Scientist: What catches my eye on this target, a GIY-YIG nuclease family protein from Halorubrum, is an aspartate at the rim of a greasy patch on its strands. What are we working with?

Target: MSEVVYAIGISHLEYSGLKIMDIKIGKSTNIDNTLRQYSRGNRDIELLDMWTPNPDKNLSTAERGVHEVAEKYAYDKQSEKFVFLQGAYQDFAETVNILLRLCASRLS

Starting binder: SEEEIEKYVEEGKELAKKIIKEYEEEGKSESILEYLLSQLLREVLRKKKELKEKGMEEEFEKYVESLISYLEEERPEIGEKARALIEAFVLRQ

In silico complex, binder last:
Amino acid sequence: MSEVVYAIGISHLEYSGLKIMDIKIGKSTNIDNTLRQYSRGNRDIELLDMWTPNPDKNLSTAERGVHEVAEKYAYDKQSEKFVFLQGAYQDFAETVNILLRLCASRLS
Amino acid sequence: SEEEIEKYVEEGKELAKKIIKEYEEEGKSESILEYLLSQLLREVLRKKKELKEKGMEEEFEKYVESLISYLEEERPEIGEKARALIEAFVLRQ
């Protein structure tokens, strides 16, 4: 029921008006449990976006699509970590929403 | 070695030149600057991992200083931001 591709901020830093977003993009079948696991070691975890696969795509295919859009920001593919300044993240998320036509959700 | 240090100094300068060229070609907008600074952080983090795995921390330090120094000399507005971001986000780790 809760199959999502998620983007979480695993750390953030604001310096001289610049916000750096250290992002992990992954997939989950239980987003509440996934967030609980991340929170065990890091109080700064923030759920930024969730995308539900369209009916004709499975979760892994949806995740691969999101990773392909994010590829130019990837600094550690093994850990699925990406670095953005805030405006670049906003552009990335808008691109995902428009081009992949996934059902986007945010918690706030 | 001194030969590898020279290699990474040149690589740092080449990244700086590429960033400046793209900034100028894309009209020097705030949005292109945030994109390019994101790319700068990405490349520096990838280089940090690569060189740490090879035991080449001195070469990484020279790469970063070459990159930042070139940016500060040629485009101070980019260089100032790049130094701040790298010191706060990359070197803190």

Colleague: That aspartate is the target's Asp22, beside Leu13, Ile20 and Val83. The binder's Phe89, on helix 4, covers all four. Helix 2 does much of the remaining work, running along the target's Lys72 to Asp76 and Val83 to Gly87. Everything said here about structure and binding is a prediction model's presumably reasonable guess, not a measurement.

Scientist: Take the Glu22Lys/Phe89Met mutant first. Glu22, on helix 1, has no steady target contact, while Phe89 sits on that greasy patch. What happens?

Colleague: Predicted binding is greatly reduced, so the starting design remains the parent sequence. The model no longer places either new side chain with confidence. Methionine is greasy but lacks an aromatic ring, which may matter here, though the two mutations can't be separated.

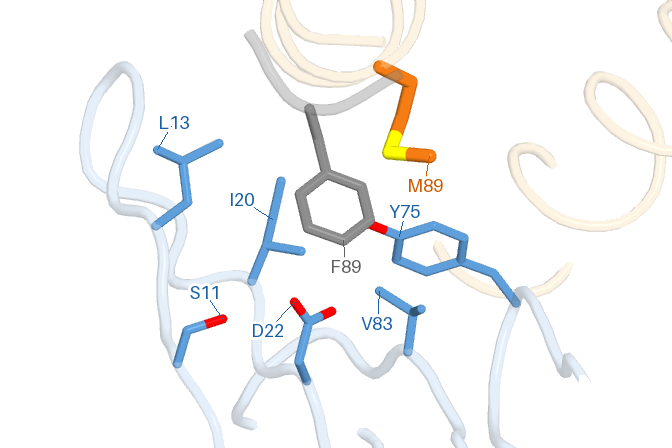
Phe89Met, with the old side chain gray, the new one orange and target residues, including Leu13, Ile20, Asp22 and Val83, blue. The close-ups each come from a single predicted structure, whose polar contacts are dashed; some don't hold up in repeat predictions, and the text doesn't count them.

Scientist: Next is Gln39Met/Leu45Tyr/Lys81Ile. On helix 2, Gln39 hydrogen-bonds to the backbone of the target's Lys72 and Leu45 packs against Tyr75 and Val83. On helix 4, Lys81 lies along Leu18.

Colleague: This mutant is much less likely to bind, by the model, and the parent sequence stays. None of the three new side chains gets a reliable position. Methionine can't replace glutamine's hydrogen bond, which may contribute, but the trio hides which mutation does the harm.

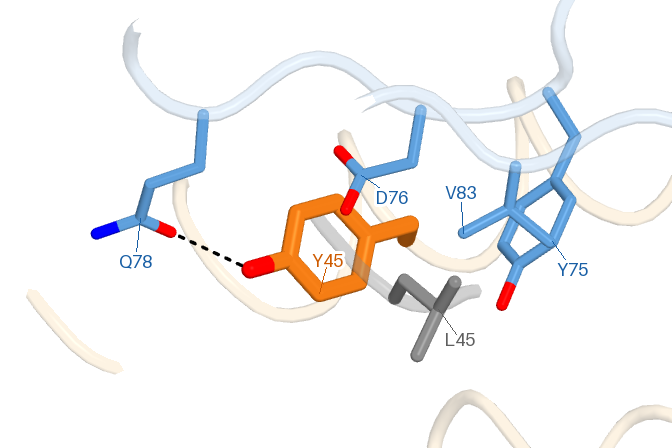
Leu45Tyr, drawn with the target's Tyr75, Asp76, Gln78 and Val83.

Scientist: What about Leu41Trp alone? Leu41 is on helix 2, packed against the target's Ile20 and Val83.

Colleague: Predicted binding drops sharply, and the parent sequence is kept. The model finds no dependable placement for the tryptophan. It is greasy, like leucine, but far larger, so the likely problem is bulk.

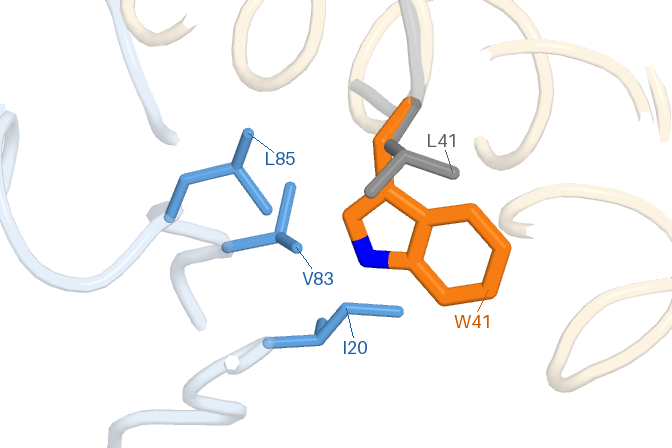
Leu41Trp laid onto the parent's pose, near the target's Ile20, Val83 and Leu85.

Scientist: Now Tyr35Gly. Tyr35, on helix 2, packs against the target's Lys72 and Tyr73.

Colleague: It is less likely to bind, by the model, so Tyr35 stays in the parent sequence. Glycine has no side chain to cover Lys72 and Tyr73, and the predicted interface loses its certainty. The missing aromatic surface is the probable reason.

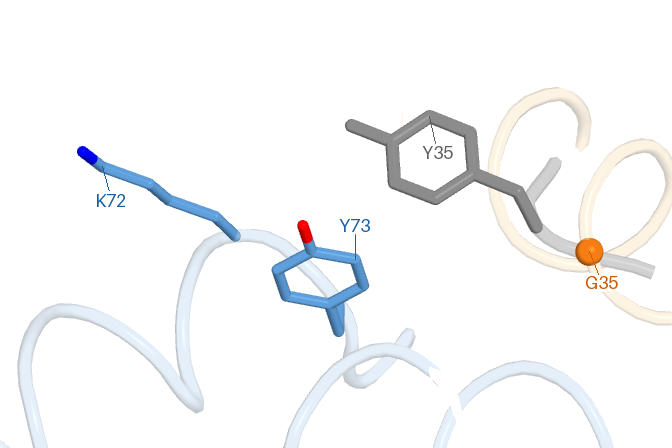
Tyr35Gly, with the target's Lys72 and Tyr73.

Scientist: And Tyr35His/Arg46Tyr/Phe89Ile? That changes Tyr35 again, Arg46 where helix 2 packs against the target's Tyr75, and Phe89 on its greasy patch.

Colleague: Predicted binding is reduced by a wide margin, and nothing is carried forward. All three replacements lack a trustworthy pose. Histidine's ring is smaller and more polar than tyrosine's, and isoleucine has no ring, so lost aromatic packing may be involved. The combination doesn't say which change matters most.

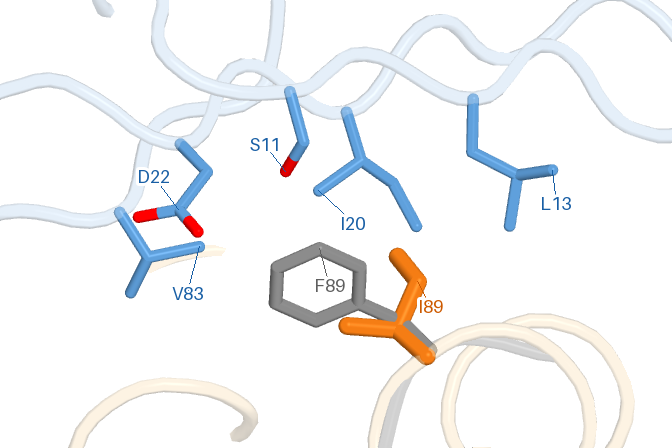
Phe89Ile laid onto the parent's pose, with the target's Ser11, Leu13, Ile20, Asp22 and Val83.

Scientist: Then Tyr35Gln by itself, which puts a polar chain where the tyrosine covered Lys72 and Tyr73.

Colleague: By the model, this mutant is far less likely to bind, and the parent sequence is unchanged. The glutamine isn't confidently placed against either residue. It has some length but no ring, which again suggests that the aromatic surface counts.

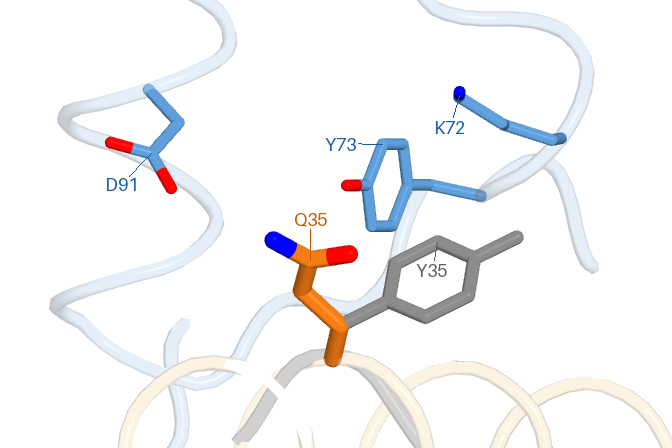
Tyr35Gln laid onto the parent's pose, with the target's Lys72, Tyr73 and Asp91.

Scientist: How does Arg42Asn/Lys81Arg fare? Arg42, on helix 2, hydrogen-bonds to the backbone of the target's Glu71, Lys72 and Ala74 and packs along residues 72 to 75. Lys81 touches Leu18.

Colleague: There is a large loss in predicted binding, so the parent sequence keeps Arg42 and Lys81. Neither new side chain has a settled position. Asparagine is shorter and uncharged, and probably can't do arginine's job, although Lys81Arg could share the blame.

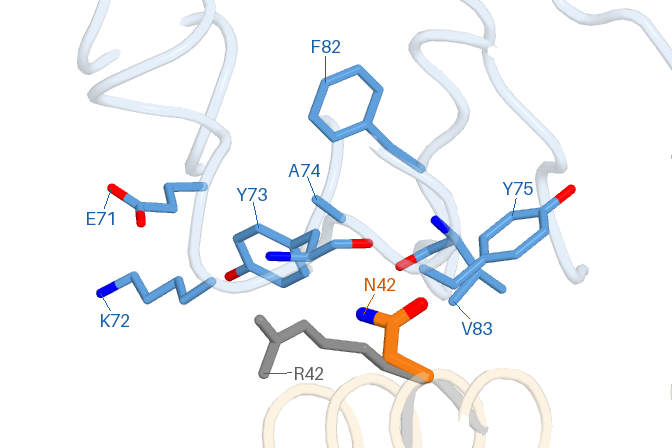
Arg42Asn laid onto the parent's pose, near target residues Glu71 to Tyr75, Phe82 and Val83.

Scientist: Gln93Asn is a small change at the binder's very end, in a loop. Gln93 makes only slight contact with the target's Asp22.

Colleague: Predicted binding is reduced, and Gln93 stays. The asparagine has no confident placement. The two side chains are chemically alike apart from length, and so faint a contact doesn't explain the result.

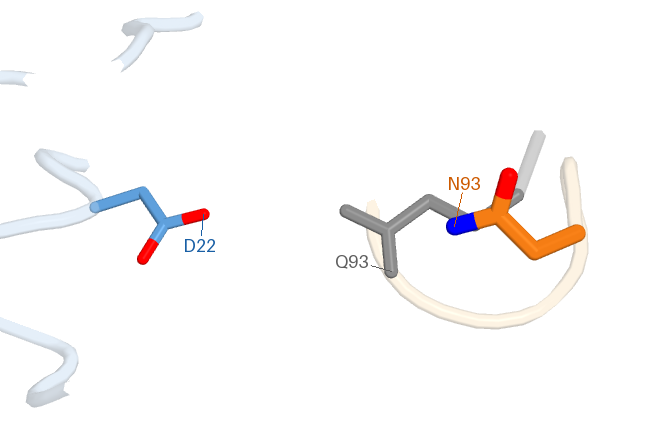
Gln93Asn, with the target's Asp22.

Scientist: In Lys81Asp/Phe89Tyr, the second mutation keeps the ring and adds a hydroxyl near Asp22. The first reverses the charge beside Leu18.

Colleague: This one is less likely to bind, by the model, and the parent sequence stands. Yet Tyr89 keeps every contact Phe89 had and gains a hydrogen bond to the target's Asp22, while Asp81 retains only a trace of contact with Leu18. That weakened contact could contribute, but the listed contacts don't settle the matter.

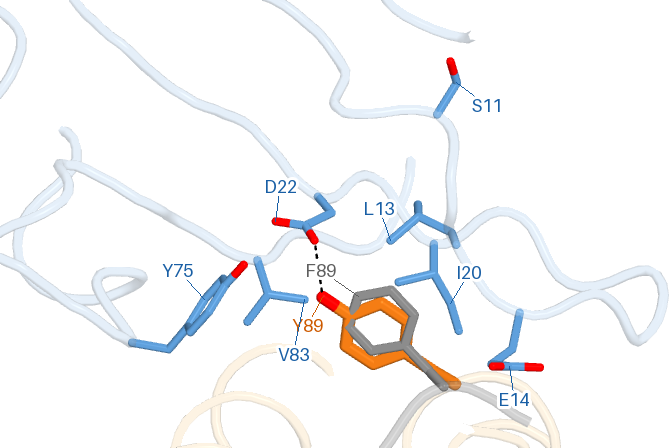
Phe89Tyr, with target residues including Leu13, Ile20, Asp22 and Val83.

Scientist: Ser38Ile, then. Ser38, on helix 2, packs against the target's Tyr73 and Phe84 and hydrogen-bonds to the backbone of Leu85.

Colleague: Predicted binding is strongly reduced, so Ser38 remains. The model can't position the isoleucine reliably. Isoleucine is bulkier and can't make serine's hydrogen bond, and either difference could be responsible.

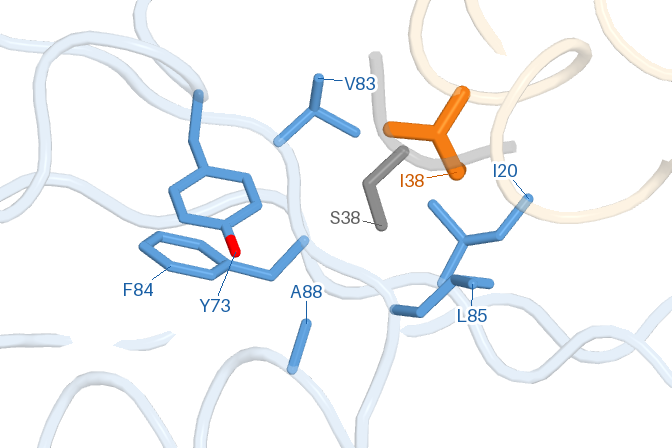
Ser38Ile, with target residues including Tyr73, Phe84 and Leu85.

Scientist: Ala84Gly trims a single methyl group on helix 4, where Ala84 packs against the target's Tyr15.

Colleague: Predicted binding is greatly improved, and Gly84 enters the parent sequence. Contact with Tyr15 shrinks to almost nothing, while the binder's Glu34 now also packs against the target's Leu18. The smaller residue may relieve crowding and let the surfaces fit better.

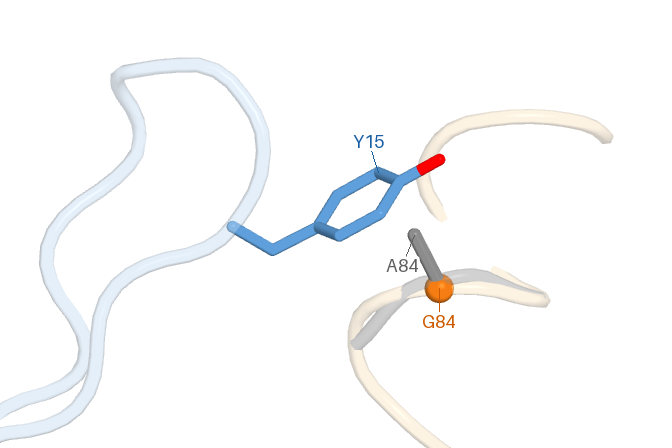
Ala84Gly, with the target's Tyr15.

Scientist: On that new parent, consider Glu30Arg/Leu85Met. Glu30, on helix 2, has no steady target contact; Leu85, on helix 4, packs against the target's Leu18, Ile20 and Leu85.

Colleague: The mutant is more likely to bind, by the model, and both mutations are carried forward. Arg30 hydrogen-bonds to the backbone of the target's Gly17. Met85 keeps Ile20 and Leu85 but trades Leu18 for Tyr15. The added hydrogen bond is a plausible help, though the pair can't be split.

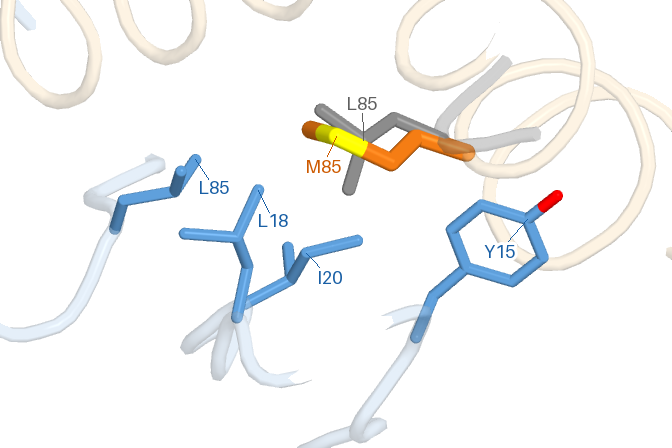
Leu85Met, with the target's Tyr15, Leu18, Ile20 and Leu85.

Scientist: Back to position 42, with Arg42Leu alone. The arginine still has its backbone hydrogen bonds and its packing along residues 72 to 75.

Colleague: Predicted binding is heavily reduced, and Arg42 stays in the parent sequence. The leucine has no credible pose. It is greasy and can't form those hydrogen bonds, which probably explains much of the loss.

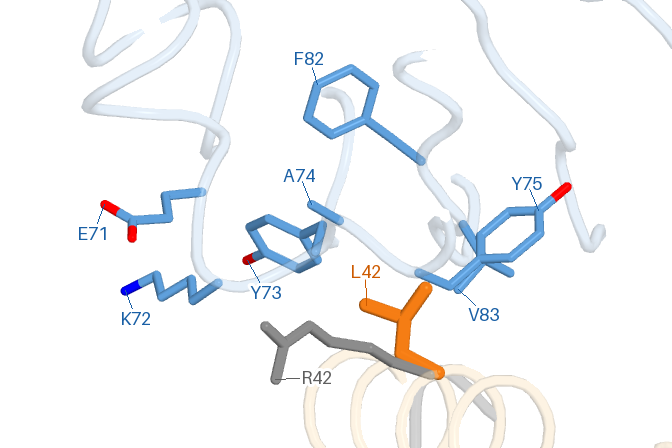
Arg42Leu laid onto the parent's pose, near target residues Glu71 to Tyr75, Phe82 and Val83.

Scientist: And Arg42Lys, which keeps the positive charge at that spot?

Colleague: Predicted binding is essentially unchanged, so the parent sequence keeps its arginine. Lys42 still hydrogen-bonds to the backbone of Lys72 and packs along residues 72 to 75, but the hydrogen bonds to Glu71 and Ala74 go. A long, positively charged chain appears to be enough.

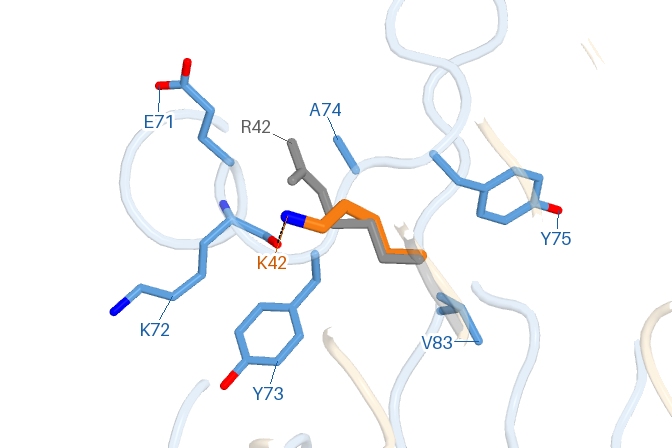
Arg42Lys, with target residues Glu71 to Tyr75 and Val83.

Scientist: Arg75Glu reverses a charge in a binder loop, where Arg75 has no steady target contact.

Colleague: It makes no real difference to predicted binding, and Arg75 is retained. Glu75 doesn't reach the target either, which fits the flat result. Elsewhere, the binder's Met85 picks up the target's Leu18 and loses its Leu85.

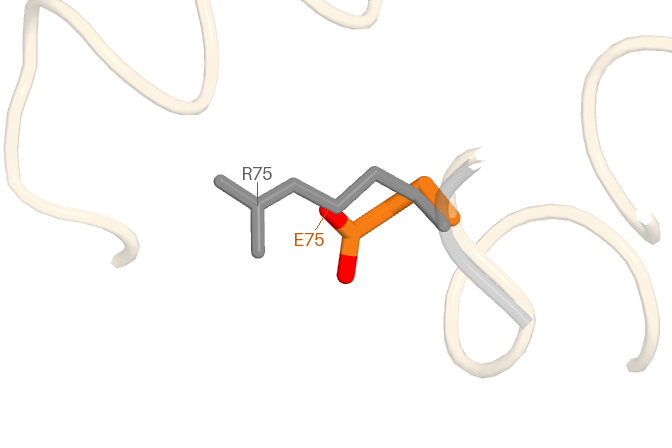
Arg75Glu, with no target residue close enough to be drawn.

Scientist: What of Lys52Arg/Glu57Phe/Lys81Ile? Lys52 on helix 2 and Glu57 on helix 3 have no steady contact, while Lys81 packs against the target's Leu18.

Colleague: By the model, this mutant is about as likely to bind as the parent sequence, which is left alone. Arg52 and Phe57 still make no steady contact. Ile81 keeps Leu18, and Met85 gains it too. Since Leu18 is greasy, an uncharged partner seems acceptable there.

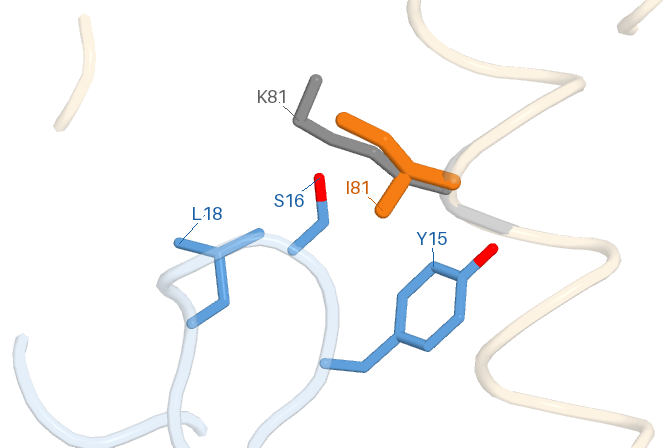
Lys81Ile, with the target's Tyr15, Ser16 and Leu18.

Scientist: Now Gly12Ala/Arg42Lys/Arg46Leu. Gly12, on helix 1, has no steady target contact; Arg42 has its usual role, and Arg46 packs against the target's Tyr75.

Colleague: Predicted binding is improved, and all three mutations join the parent sequence. Ala12 still touches nothing steadily. Lys42 keeps its hydrogen bond to the backbone of Lys72 and its packing on Tyr73, Ala74 and Tyr75. Leu46 stays against Tyr75, where a greasy side chain may suit the ring. Arg42Lys alone was neutral, but the credit can't be assigned further.

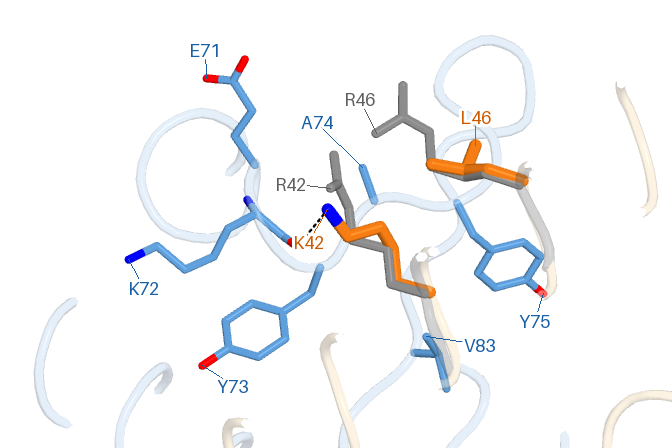
Arg42Lys and Arg46Leu, with target residues Glu71 to Tyr75 and Val83.

Scientist: Glu80Asp/Phe89Lys sets a positive charge near Asp22. Glu80, on helix 4, only grazes the target's Tyr15, and Phe89 still covers the greasy patch.

Colleague: The mutant is less likely to bind, by the model, so Glu80 and Phe89 stay. Lys89 does form a salt bridge with Asp22, but of the patch it keeps only Leu13. Asp80 still just grazes Tyr15. The binder's Ser31 gains a hydrogen bond to Asp91, while Arg30, Ser38 and Met85 each lose a contact. The salt bridge probably doesn't repay the lost greasy packing.

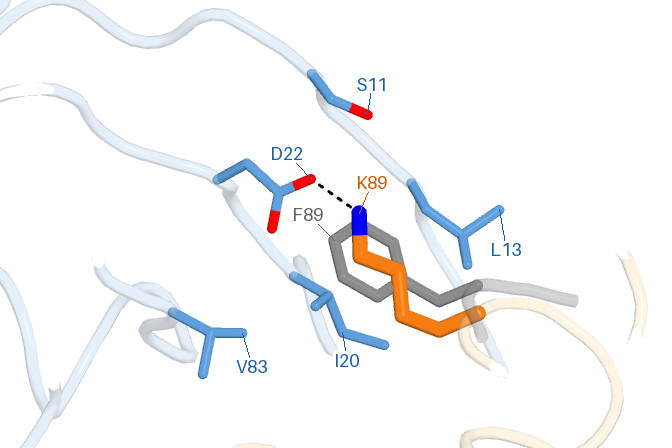
Phe89Lys, with the target's Ser11, Leu13, Ile20, Asp22 and Val83.

Scientist: And Gln39Glu? Gln39 hydrogen-bonds to the backbone of the target's Lys72 and now packs against that residue as well.

Colleague: Predicted binding is reduced severely, and Gln39 is kept. Glu39 has no steady contact, despite its negative charge near a lysine, though Lys42 gains packing on Lys72. Losing glutamine's hydrogen bond is the likeliest reason.

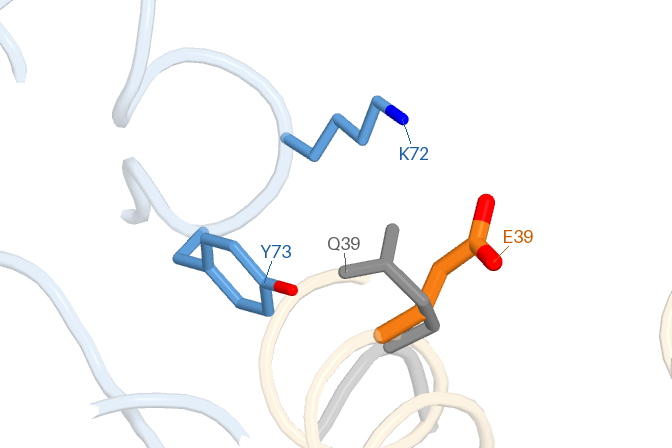
Gln39Glu, with the target's Lys72 and Tyr73.

Scientist: So which design comes out on top?

Colleague: The parent sequence as it now stands, carrying Gly12Ala/Glu30Arg/Arg42Lys/Arg46Leu/Ala84Gly/Leu85Met. Its predicted binding is far better than the starting design's, with a confidently modelled interface.

Best design: SEEEIEKYVEEAKELAKKIIKEYEEEGKSRSILEYLLSQLLKEVLLKKKELKEKGMEEEFEKYVESLISYLEEERPEIGEKARGMIEAFVLRQ

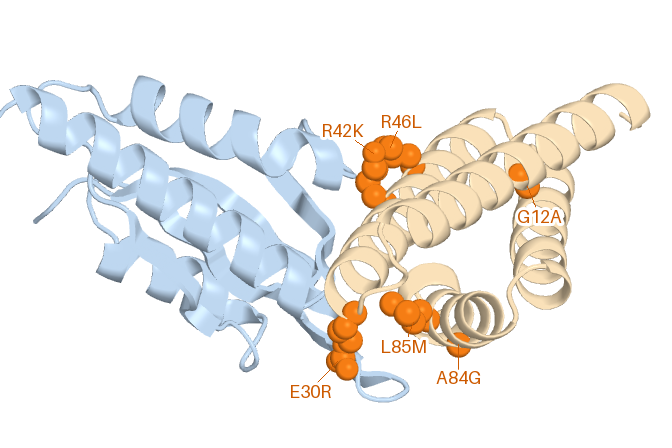
The whole complex, target pale blue and binder pale orange, with side chains that differ from the start as orange spheres.

Scientist: What does this target want from a binder, then?

Colleague: The predictions favor a greasy core with precise polar contacts around it. At 89, keep phenylalanine over Leu13, Ile20, Asp22 and Val83: methionine, isoleucine, tyrosine and lysine all did worse, though always alongside other mutations. At 41, leucine suits Ile20 and Val83, and tryptophan is probably too big.

Along helix 2, position 35 favors tyrosine against Lys72 and Tyr73. Position 38 favors a small, polar serine, and 39 favors glutamine, whose hydrogen bond neither methionine nor glutamate replaces. Position 42 needs a long, positive chain: arginine or lysine serves, leucine fails, and asparagine failed in company.

On helix 4, glycine at 84 beside Tyr15 has the clearest support, having been tested alone. Arg30 with Met85, and Leu46 within its trio, are promising but not isolated. Position 81 looks more forgiving, since isoleucine was tolerated in one combination. Above all, avoid excess bulk at 41, and don't trade greasy cover at 89 for a charge aimed at Asp22. An extra polar contact is no guarantee of better predicted binding.